# Editing a nanobody against a ClbS/DfsB four-helix bundle

The target is a ClbS/DfsB family four-helix bundle protein from Actinomycetota: MARPTTKLDLQTAADTEFEKLWTAVSAVPVEERERAGACEDWSVKDLLAHLHAWHEMTLRWEKIGSAGEKPVIPAEGYSFADTPALNEAIYQRTRNDAWEDIEARLRATHAELQSVITRYSNDDLFTKQRFQWTRSTSVGAYLVSATSSHYAWASKLIRKWSKTCQGT

The starting binder is a 119-residue nanobody: EVQLVESGGGLVKPGGSLRLSCAASGFDLDDYFNFWFRQAPGKEREFVSAIYFDGSTNYADSVKGRFTISRDNAKNSLYLQMNSLRAEDTAVYYCVTRDFFSIKNTDYWGQGTLVTVSS

Predicted complex (target, then binder):
């Protein structure tokens, strides 16, 4: 699916892909949700925690950036070149969290990100370099990456895993 | 349809230069991280260079000072200028894009272009 390039398309795709994500999750037997294998060593639960962690980072960048300050992106101690190490740190930090807490957090931050999208005009979202903190891209591109694009990626992995769990 | 198409590979003598191109269609390169990777015969794929959202770049130590990554947003194309080529630079070179939130196994890869450095 093509990345959204307008506010309306982003709002729509974020909800559509979030619902597809939960549909994919619902097809996984409950006893398989925490078993490694959905993405290398990650379980379905680990994938959801990963999505949530990137929600939290994106919300932090936007909060700091909209206040006129320069956020550390992606996170303190990490550059974009360090993303594999950052993702590993997130996995280690969250792997023992309860499913119910991860689900509740992810649903809450999804709603919070939709609220953020709503506060921007279409032009402010998708004009590249409109805000210094987004560097060469746009606020909308970061929000697409945190929502619809990320959900579509996770859903694909979860659907493949679900078939393995059921068809074997 | 999303495509990455590399070109510009070929045979070149040691000390020579080549410029690789990667044309993207179906999406904007500057909404992603962009990479060059390479794979020599019998070796694992290795990182060559990256260009990020802020225009900053990174290079493997083995190519620093000889290779330059660049991106032309108007042409939606990624480039690798390779100078002072050595025999160890012989490899298939791949154009790679990554949504920066995804893990490494979700990269989208081009088909590659062969560079041969030989006398």
């Amino acid at each position: 699916m093509a990345r959204p390039t307008t506010k309306l398309d982003l709002q729509t795709a974020a909800d559509t892909e979030f619902e597809k994500l939960w549909t994919a999750v619902s097809a996984v037997p409950v006893e398989e949700r925490e078993r490694a294998g959905a993405c290398e060593d990650w379980s379905v639960k680990d994938l959801l925690a990963h999505l949530h962690a990137w929600h939290e980072m994106t919300l932090r960048w936007e909060k700091i950036g909209s206040a006129g300050e320069k956020p550390v992106i992606p996170a303190e101690g990490y550059s974009f070149a360090d993303t594999p190490a950052l993702n590993e740190a997130i996995y280690q930090r969250t792997r023992n969290d309860a499913w119910e807490d991860i689900e509740a957090r992810l649903r809450a931050t999804h709603a919070e990100l939709q609220s953020v999208i709503t506060r921007y005009s279409n032009d402010d979202l998708f004009t590249k370099q409109r805000f210094q903190w987004t560097r060469s891209t746009s606020v909308g591109a970061y929000l697409v990456s945190a929502t619809s694009s990320h959900y579509a990626w996770a859903s694909k992995l979860i659907r493949k895993w679900s078939k393995t769990c059921q068809g074997t | 349809e999303v495509q990455l198409v590399e070109s510009g590979g070929g045979l070149v003598k040691p000390g020579g230069s080549l410029r690789l191109s990667c044309a993207a269609s179906g999406f904007d390169l500057d909404d992603y991280f962009n990479f060059w990777f390479r794979q020599a015969p019998g070796k694992e794929r290795e990182f060559v260079s990256a260009i990020y959202f802020d225009g900053s770049t990174n290079y493997a130590d083995s190519v620093k000072g000889r290779f330059t990554i660049s991106r032309d947003n108007a042409k939606n194309s990624l480039y690798l200028q390779m100078n002072s080529l050595r025999a160890e630079d012989t490899a298939v070179y791949y154009c790679v894009t990554r949504d920066f939130f995804s893990i490494k196994n979700t990269d989208y890869w081009g088909q590659g272009t062969l560079v041969t450095v030989s006398s």

The site centers on a helical surface lined by target W54, W61, Y142, H150 and W153, which the binder meets with CDR3. Binder CDR1 and CDR2 reach the surrounding loops, including target F80 and the positively charged R3, K128 and R135.

Residues are numbered sequentially along each chain, without an antibody numbering scheme. None of these binders has been made or assayed; all structures and outcomes are computed.

## 1. T106S

When T106S is introduced into the parent sequence, meaning the best design so far, predicted binding is essentially unchanged. Serine lacks threonine's methyl group but still rests against target W153, suggesting that this CDR3 contact does not need the methyl. The starting design remains the parent.

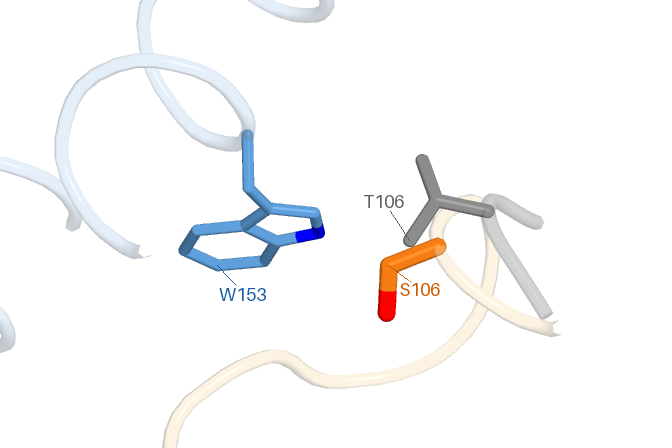
T106S beside target W153, with the old binder overlaid on the new pose; old side chains are gray, new ones orange and target residues blue. Only one of the repeated predictions is pictured each time, with dashes for its possible hydrogen bonds; some don't hold up in repeat predictions, and the text doesn't count them.

## 2. D31E

Calculations indicate that D31E is neutral toward complex formation. In CDR1, aspartate forms a salt bridge with target K128 and a hydrogen bond to T137. The longer glutamate instead pairs with target R3 and touches A141. Exchanging one positive partner for another plausibly leaves the balance even, and the edit is not kept.

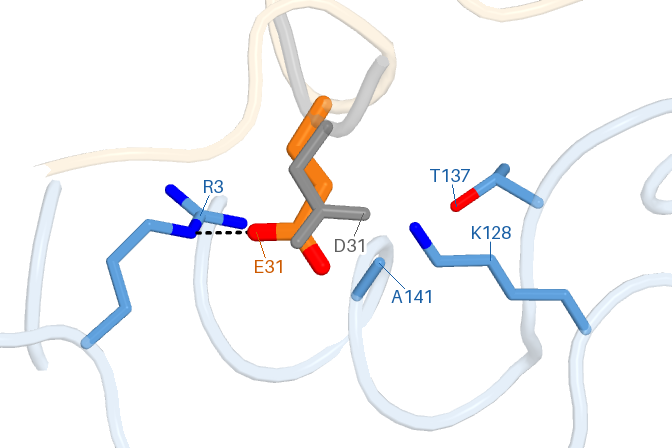
D31E with target R3, K128, T137 and A141.

## 3. F33W/Y52L/F101Y

The F33W/Y52L/F101Y candidate is predicted to bind far more loosely than the parent sequence. In the parent, F33 (CDR1) and Y52 (CDR2) both contact target F80, while F101 (CDR3) nestles among target W54, W61, S145, A146 and H150. A tyrosine hydroxyl may fit poorly in that largely aromatic pocket, but the candidate cannot be placed reliably, so the cause remains open. It is discarded.

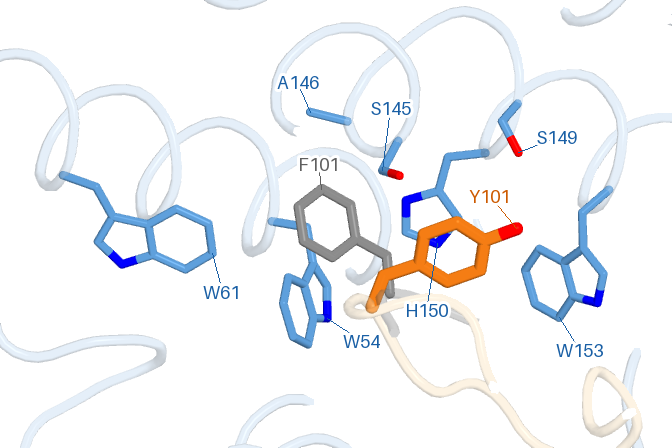
F101Y among target W54, W61, S145, A146 and H150.

## 4. D31F/F101I

With D31F/F101I in place, binding is expected to decrease relative to the parent sequence. Phenylalanine at binder position 31 cannot form the salt bridge to target K128, and isoleucine at 101 replaces a flat ring with a smaller, branched group. Either could be costly, though no dependable model of the complex shows which. Neither is retained.

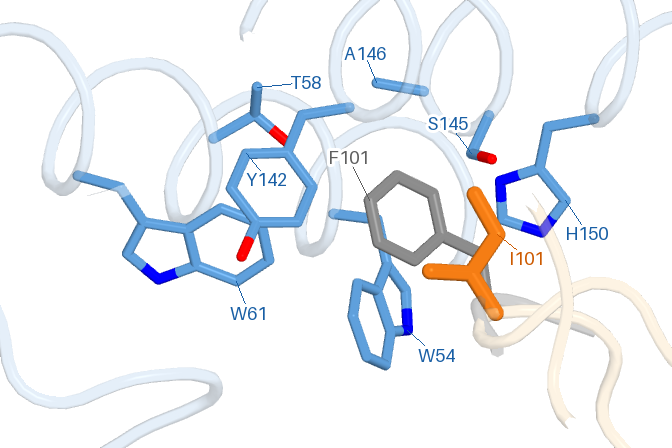
F101I with target W54, W61, Y142 and H150.

## 5. D30E/F33P/F101H

D30E/F33P/F101H is classed as strongly affinity-lowering in the prediction. Glutamate lengthens the CDR1 acid that pairs with target K128, proline removes the ring beside target F80, and histidine makes binder position 101 smaller and more polar. The new binding geometry is uncertain, leaving these only as possible explanations. The parent sequence stands.

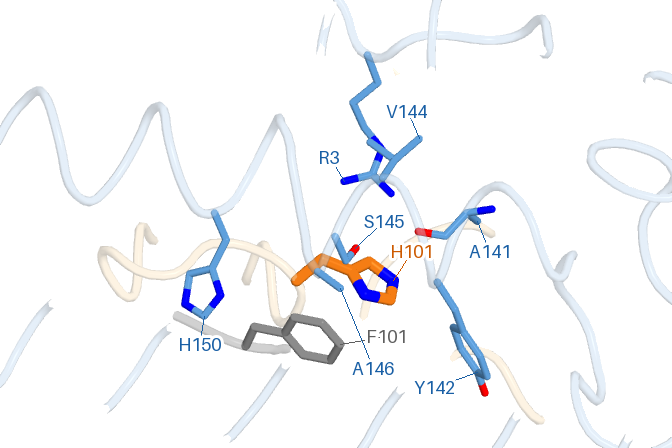
F101H overlaid on the earlier design's pose, near target Y142, S145, A146 and H150.

## 6. Y32W/I103Y

The predicted effect of Y32W/I103Y on binding, judged against the parent sequence, is a large reduction. Binder Y32 in CDR1 originally leans on target R3, and binder I103 in CDR3 fits among target W42, H50, N87 and W153. Both replacements add bulk and might crowd the interface, but there is no trustworthy pose to confirm this. Both are dropped.

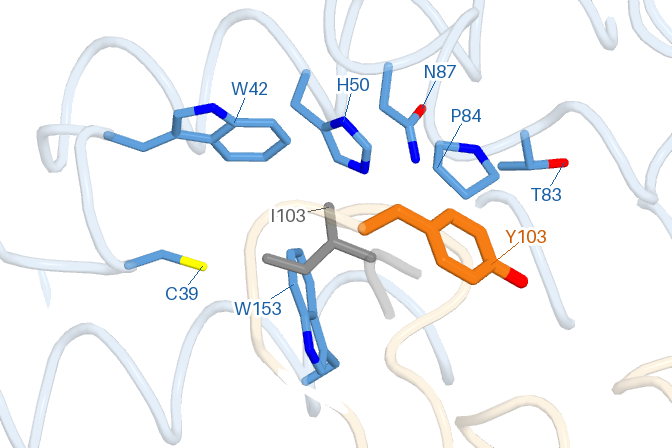
I103Y with target W42, H50, N87 and W153.

## 7. Y32P/F33Y/F53L

When Y32P/F33Y/F53L enters the parent sequence, modelled binding weakens. Proline loses the contact with target R3. Leucine in CDR2 keeps target F80 and Y142 but gives up T137 and a backbone hydrogen bond to S136. Binder Y33 stays against target F80 and adds a hydrogen bond to T83.

The binder also shifts, and its D28 and D31 lose their respective links to target K128 and T137. The losses appear to outweigh the gains, and the candidate is set aside.

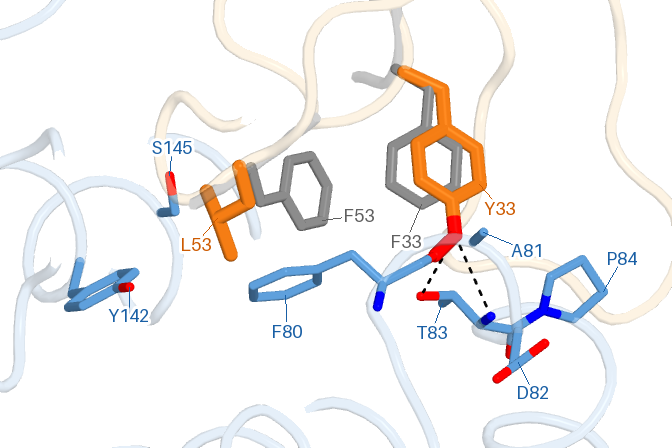
F53L and F33Y near target F80, T83 and Y142, with the old binder overlaid on the new pose.

## 8. F100P/K104F

Calculations indicate that F100P/K104F favors complex formation. In CDR3, K104 only grazes target E40, whereas phenylalanine lies against target C39 and L157 and uses its backbone to hydrogen-bond to W153. Proline at binder position 100 surrenders contacts with target W54, W61, F80 and Y142, keeping only S145. Elsewhere, CDR2 gains hydrogen bonds to the backbone of target F80 and A81, while binder D99 loses its bonds to target R3 and S149.

New hydrophobic packing or a stiffer loop may repay the losses, but the edits cannot be credited separately. This candidate becomes the parent sequence.

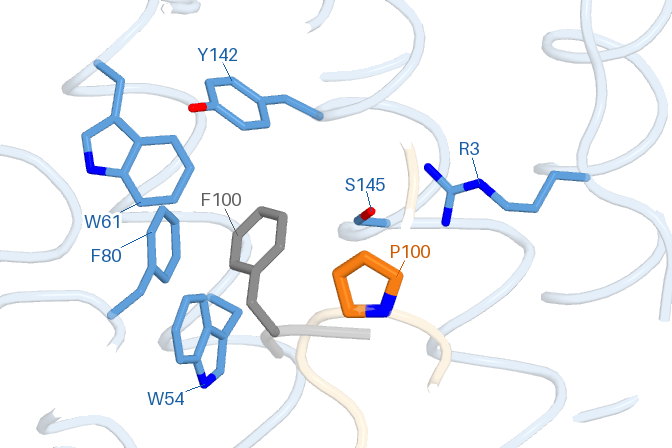
F100P with target W54, W61, F80, Y142 and S145.

## 9. F101V/I103T

F101V/I103T is predicted to give a far looser binder than the parent sequence. Valine still reaches target W54, S145 and H150 but loses W61, F80 and A146, along with a backbone hydrogen bond to H50. Threonine gives up isoleucine's packing against target W42 and W153. Together, the smaller side chains probably leave this aromatic surface poorly covered. Neither is carried forward.

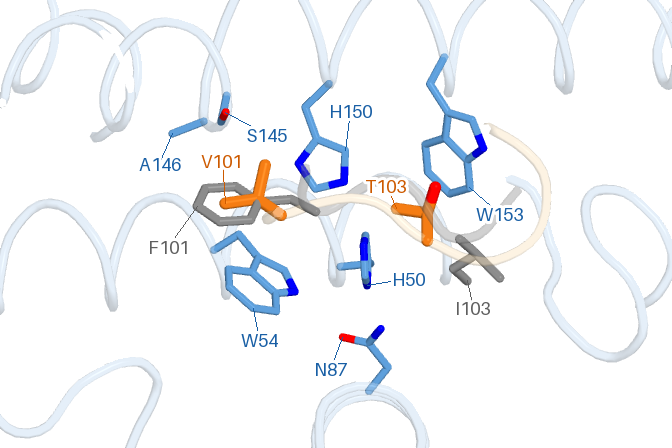
F101V and I103T with target H50, W54, N87, H150 and W153.

## 10. S102A

Once S102A is included, binding is expected to increase relative to the parent sequence. Both serine and alanine at this CDR3 position touch target W153. Removing the hydroxyl may spare the cost of burying a polar group against the indole ring. Contacts also change at a distance: binder D54 engages target R135 and S136, while binder D28 and D31 lose their salt bridges to target K128. The edit is kept.

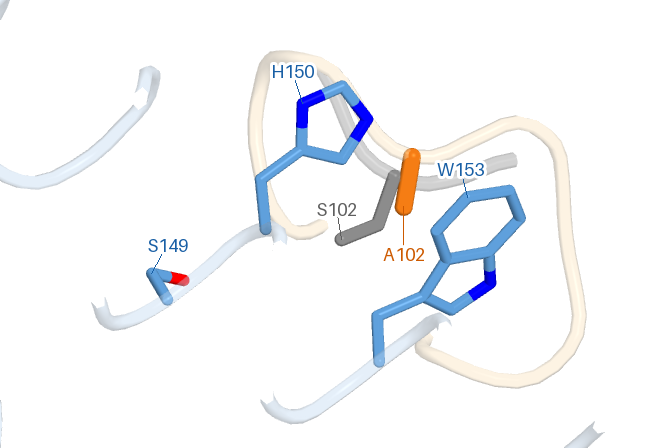
S102A with target S149, H150 and W153.

## 11. F33I/F104M

The prediction marks F33I/F104M as affinity-lowering. Methionine preserves the contacts of binder F104 with target C39, E40 and W153, whereas isoleucine at binder position 33 loses target F80 and finds no stable partner. The missing CDR1 ring is therefore the likelier cause, although it is not tested alone. The parent sequence is unchanged.

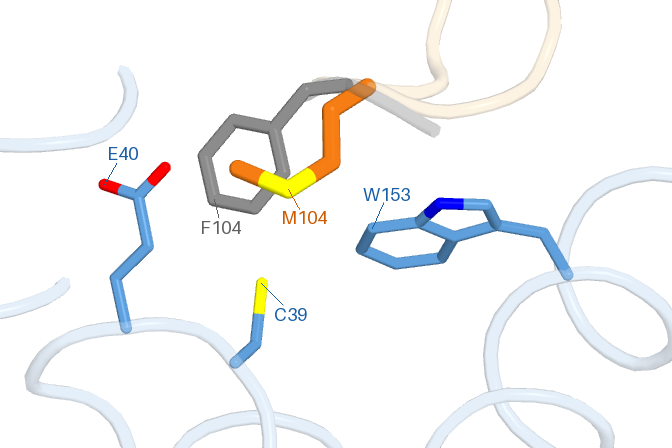
F104M with target C39, E40 and W153.

## 12. F33H/G55D

Judged against the parent sequence, the computed effect of F33H/G55D on binding is an improvement. Histidine keeps a ring against target F80. In CDR2, G55 offers only a backbone hydrogen bond to target S136; aspartate bonds to both the side chain and backbone of that serine and lies against R135. An acid plausibly suits this polar, positively charged loop. Binder D28 and D31 also regain their salt bridges to target K128. Both edits go forward.

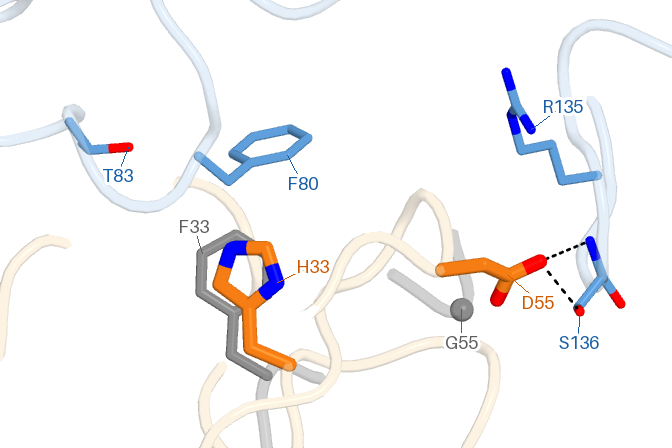
G55D and F33H with target F80, T83, R135 and S136.

## 13. D31Q/D99Q/P100S

When D31Q/D99Q/P100S is introduced, predicted binding falls far below that of the parent sequence. Binder Q31 leaves target K128 and T137 for R3. In CDR3, Q99 loses the hydrogen bond to target S149, and binder S100 no longer holds target S145. Neighboring binder F101 also loses its backbone bond to target H150. Removing two negative charges and a rigid proline may unsettle both loops. The candidate is rejected.

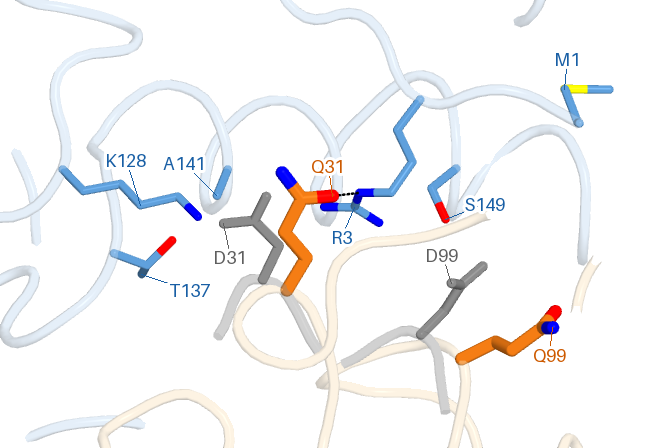
D31Q and D99Q with target R3, K128, T137 and S149.

## 14. D30W/D55Y/N105Q

Calculations indicate that D30W/D55Y/N105Q strongly disfavors complex formation. Tryptophan touches target K128 but cannot pair with its charge, and tyrosine touches target R135 and S136 without aspartate's hydrogen bonds. In CDR3, N105 only skims the target; glutamine reaches target W153, but binder F104 loses its backbone bond there. Added bulk seems a poor substitute for these polar interactions, and the parent sequence stays.

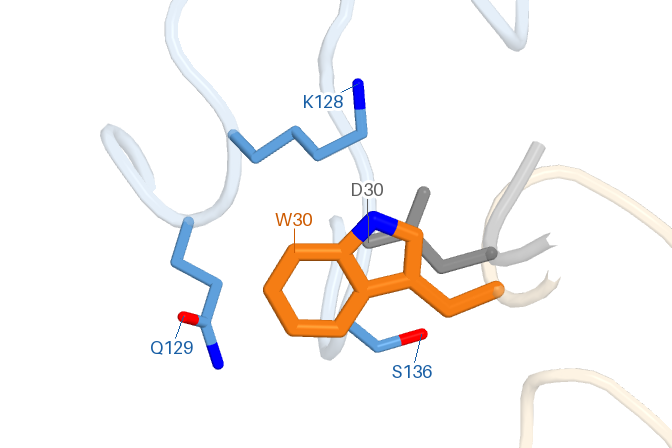
D30W with target K128, Q129 and S136.

## 15. F53V/N58Y/I103P

The F53V/N58Y/I103P candidate is predicted to bind more tightly than the parent sequence. In CDR2, valine keeps target T137 and Y142 and trades A141 for F80, while tyrosine takes over asparagine's contact with target A81. In CDR3, proline retains target W153 but loses W42 and H50, and binder F101 gains target Y142. These contacts do not clearly explain the gain; proline may help preorganize the loop. All three edits are adopted.

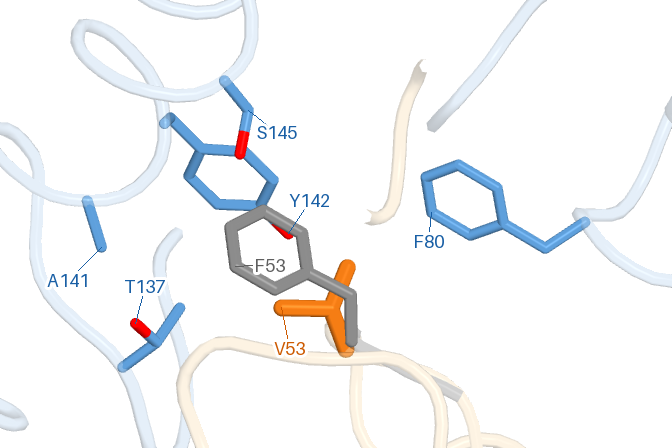
F53V with target F80, T137, A141 and Y142.

## 16. F104Y

With F104Y, binding is expected to stay level with the parent sequence. Tyrosine keeps the contact with target C39 and the backbone bond to W153, while its other packing contact moves from target W153 to E40. The hydroxyl appears tolerated without benefit, so binder F104 remains.

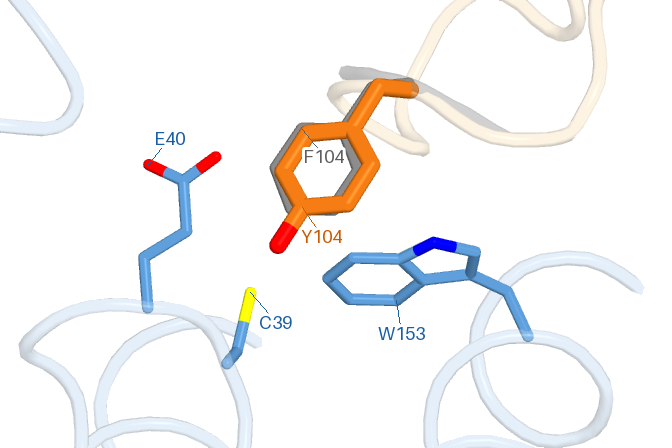
F104Y with target C39, E40 and W153.

## 17. D54N

D54N is classed as affinity-preserving in the prediction. Asparagine at this CDR2 position stays against target F80 and adds a hydrogen bond to the backbone of target I73. The aspartate makes no salt bridge in the parent sequence, which may explain why its charge is dispensable. The edit is not kept.

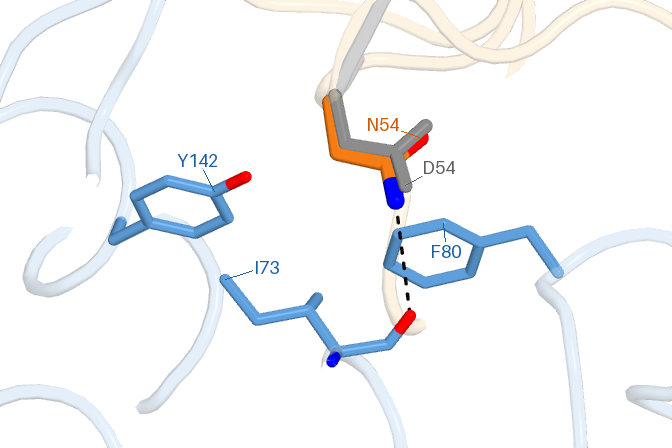
D54N with target I73, F80 and Y142.

## The resulting design

The best design is candidate 15, which carries F33H/F53V/G55D/N58Y/F100P/S102A/I103P/K104F: EVQLVESGGGLVKPGGSLRLSCAASGFDLDDYHNFWFRQAPGKEREFVSAIYVDDSTYYADSVKGRFTISRDNAKNSLYLQMNSLRAEDTAVYYCVTRDPFAPFNTDYWGQGTLVTVSS

It is predicted to bind far better than the starting nanobody, and its interface is modelled with confidence.

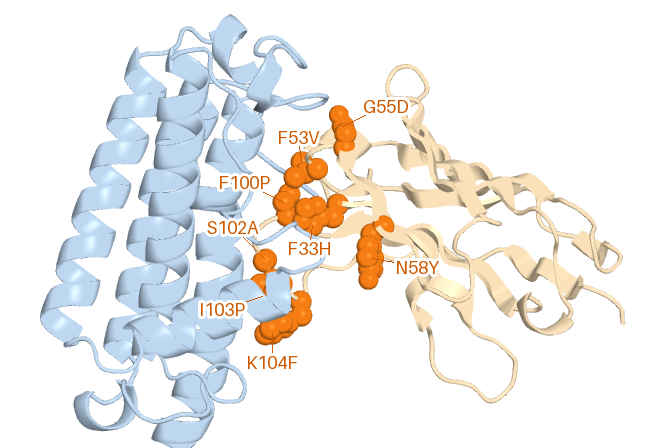
The final complex, with the target pale blue, the binder pale orange and side chains that differ from the start as orange spheres.

## What this target wants from a binder

At the center, the predictions favor binder F101 among target W54, W61, Y142 and H150. Every candidate replacing it fares worse, though each carries other edits too. Around target W153, they favor alanine at binder position 102, the only gain traced to a single edit, and phenylalanine or tyrosine at 104. Prolines at binder positions 100 and 103 each belong to a favorable combination.

Toward the edges, the predictions favor a modest ring, histidine or phenylalanine, at binder position 33 against target F80. They also favor acidic CDR1 residues at 28, 30 and 31 near target K128, although individual salt bridges there can be traded. Binder D55 and D99 supply hydrogen bonds to target S136 and S149, respectively.

The combinations to avoid are those that shrink binder position 101 or make it more polar, remove the ring at 33, enlarge 103, or replace several interacting aspartates with neutral side chains.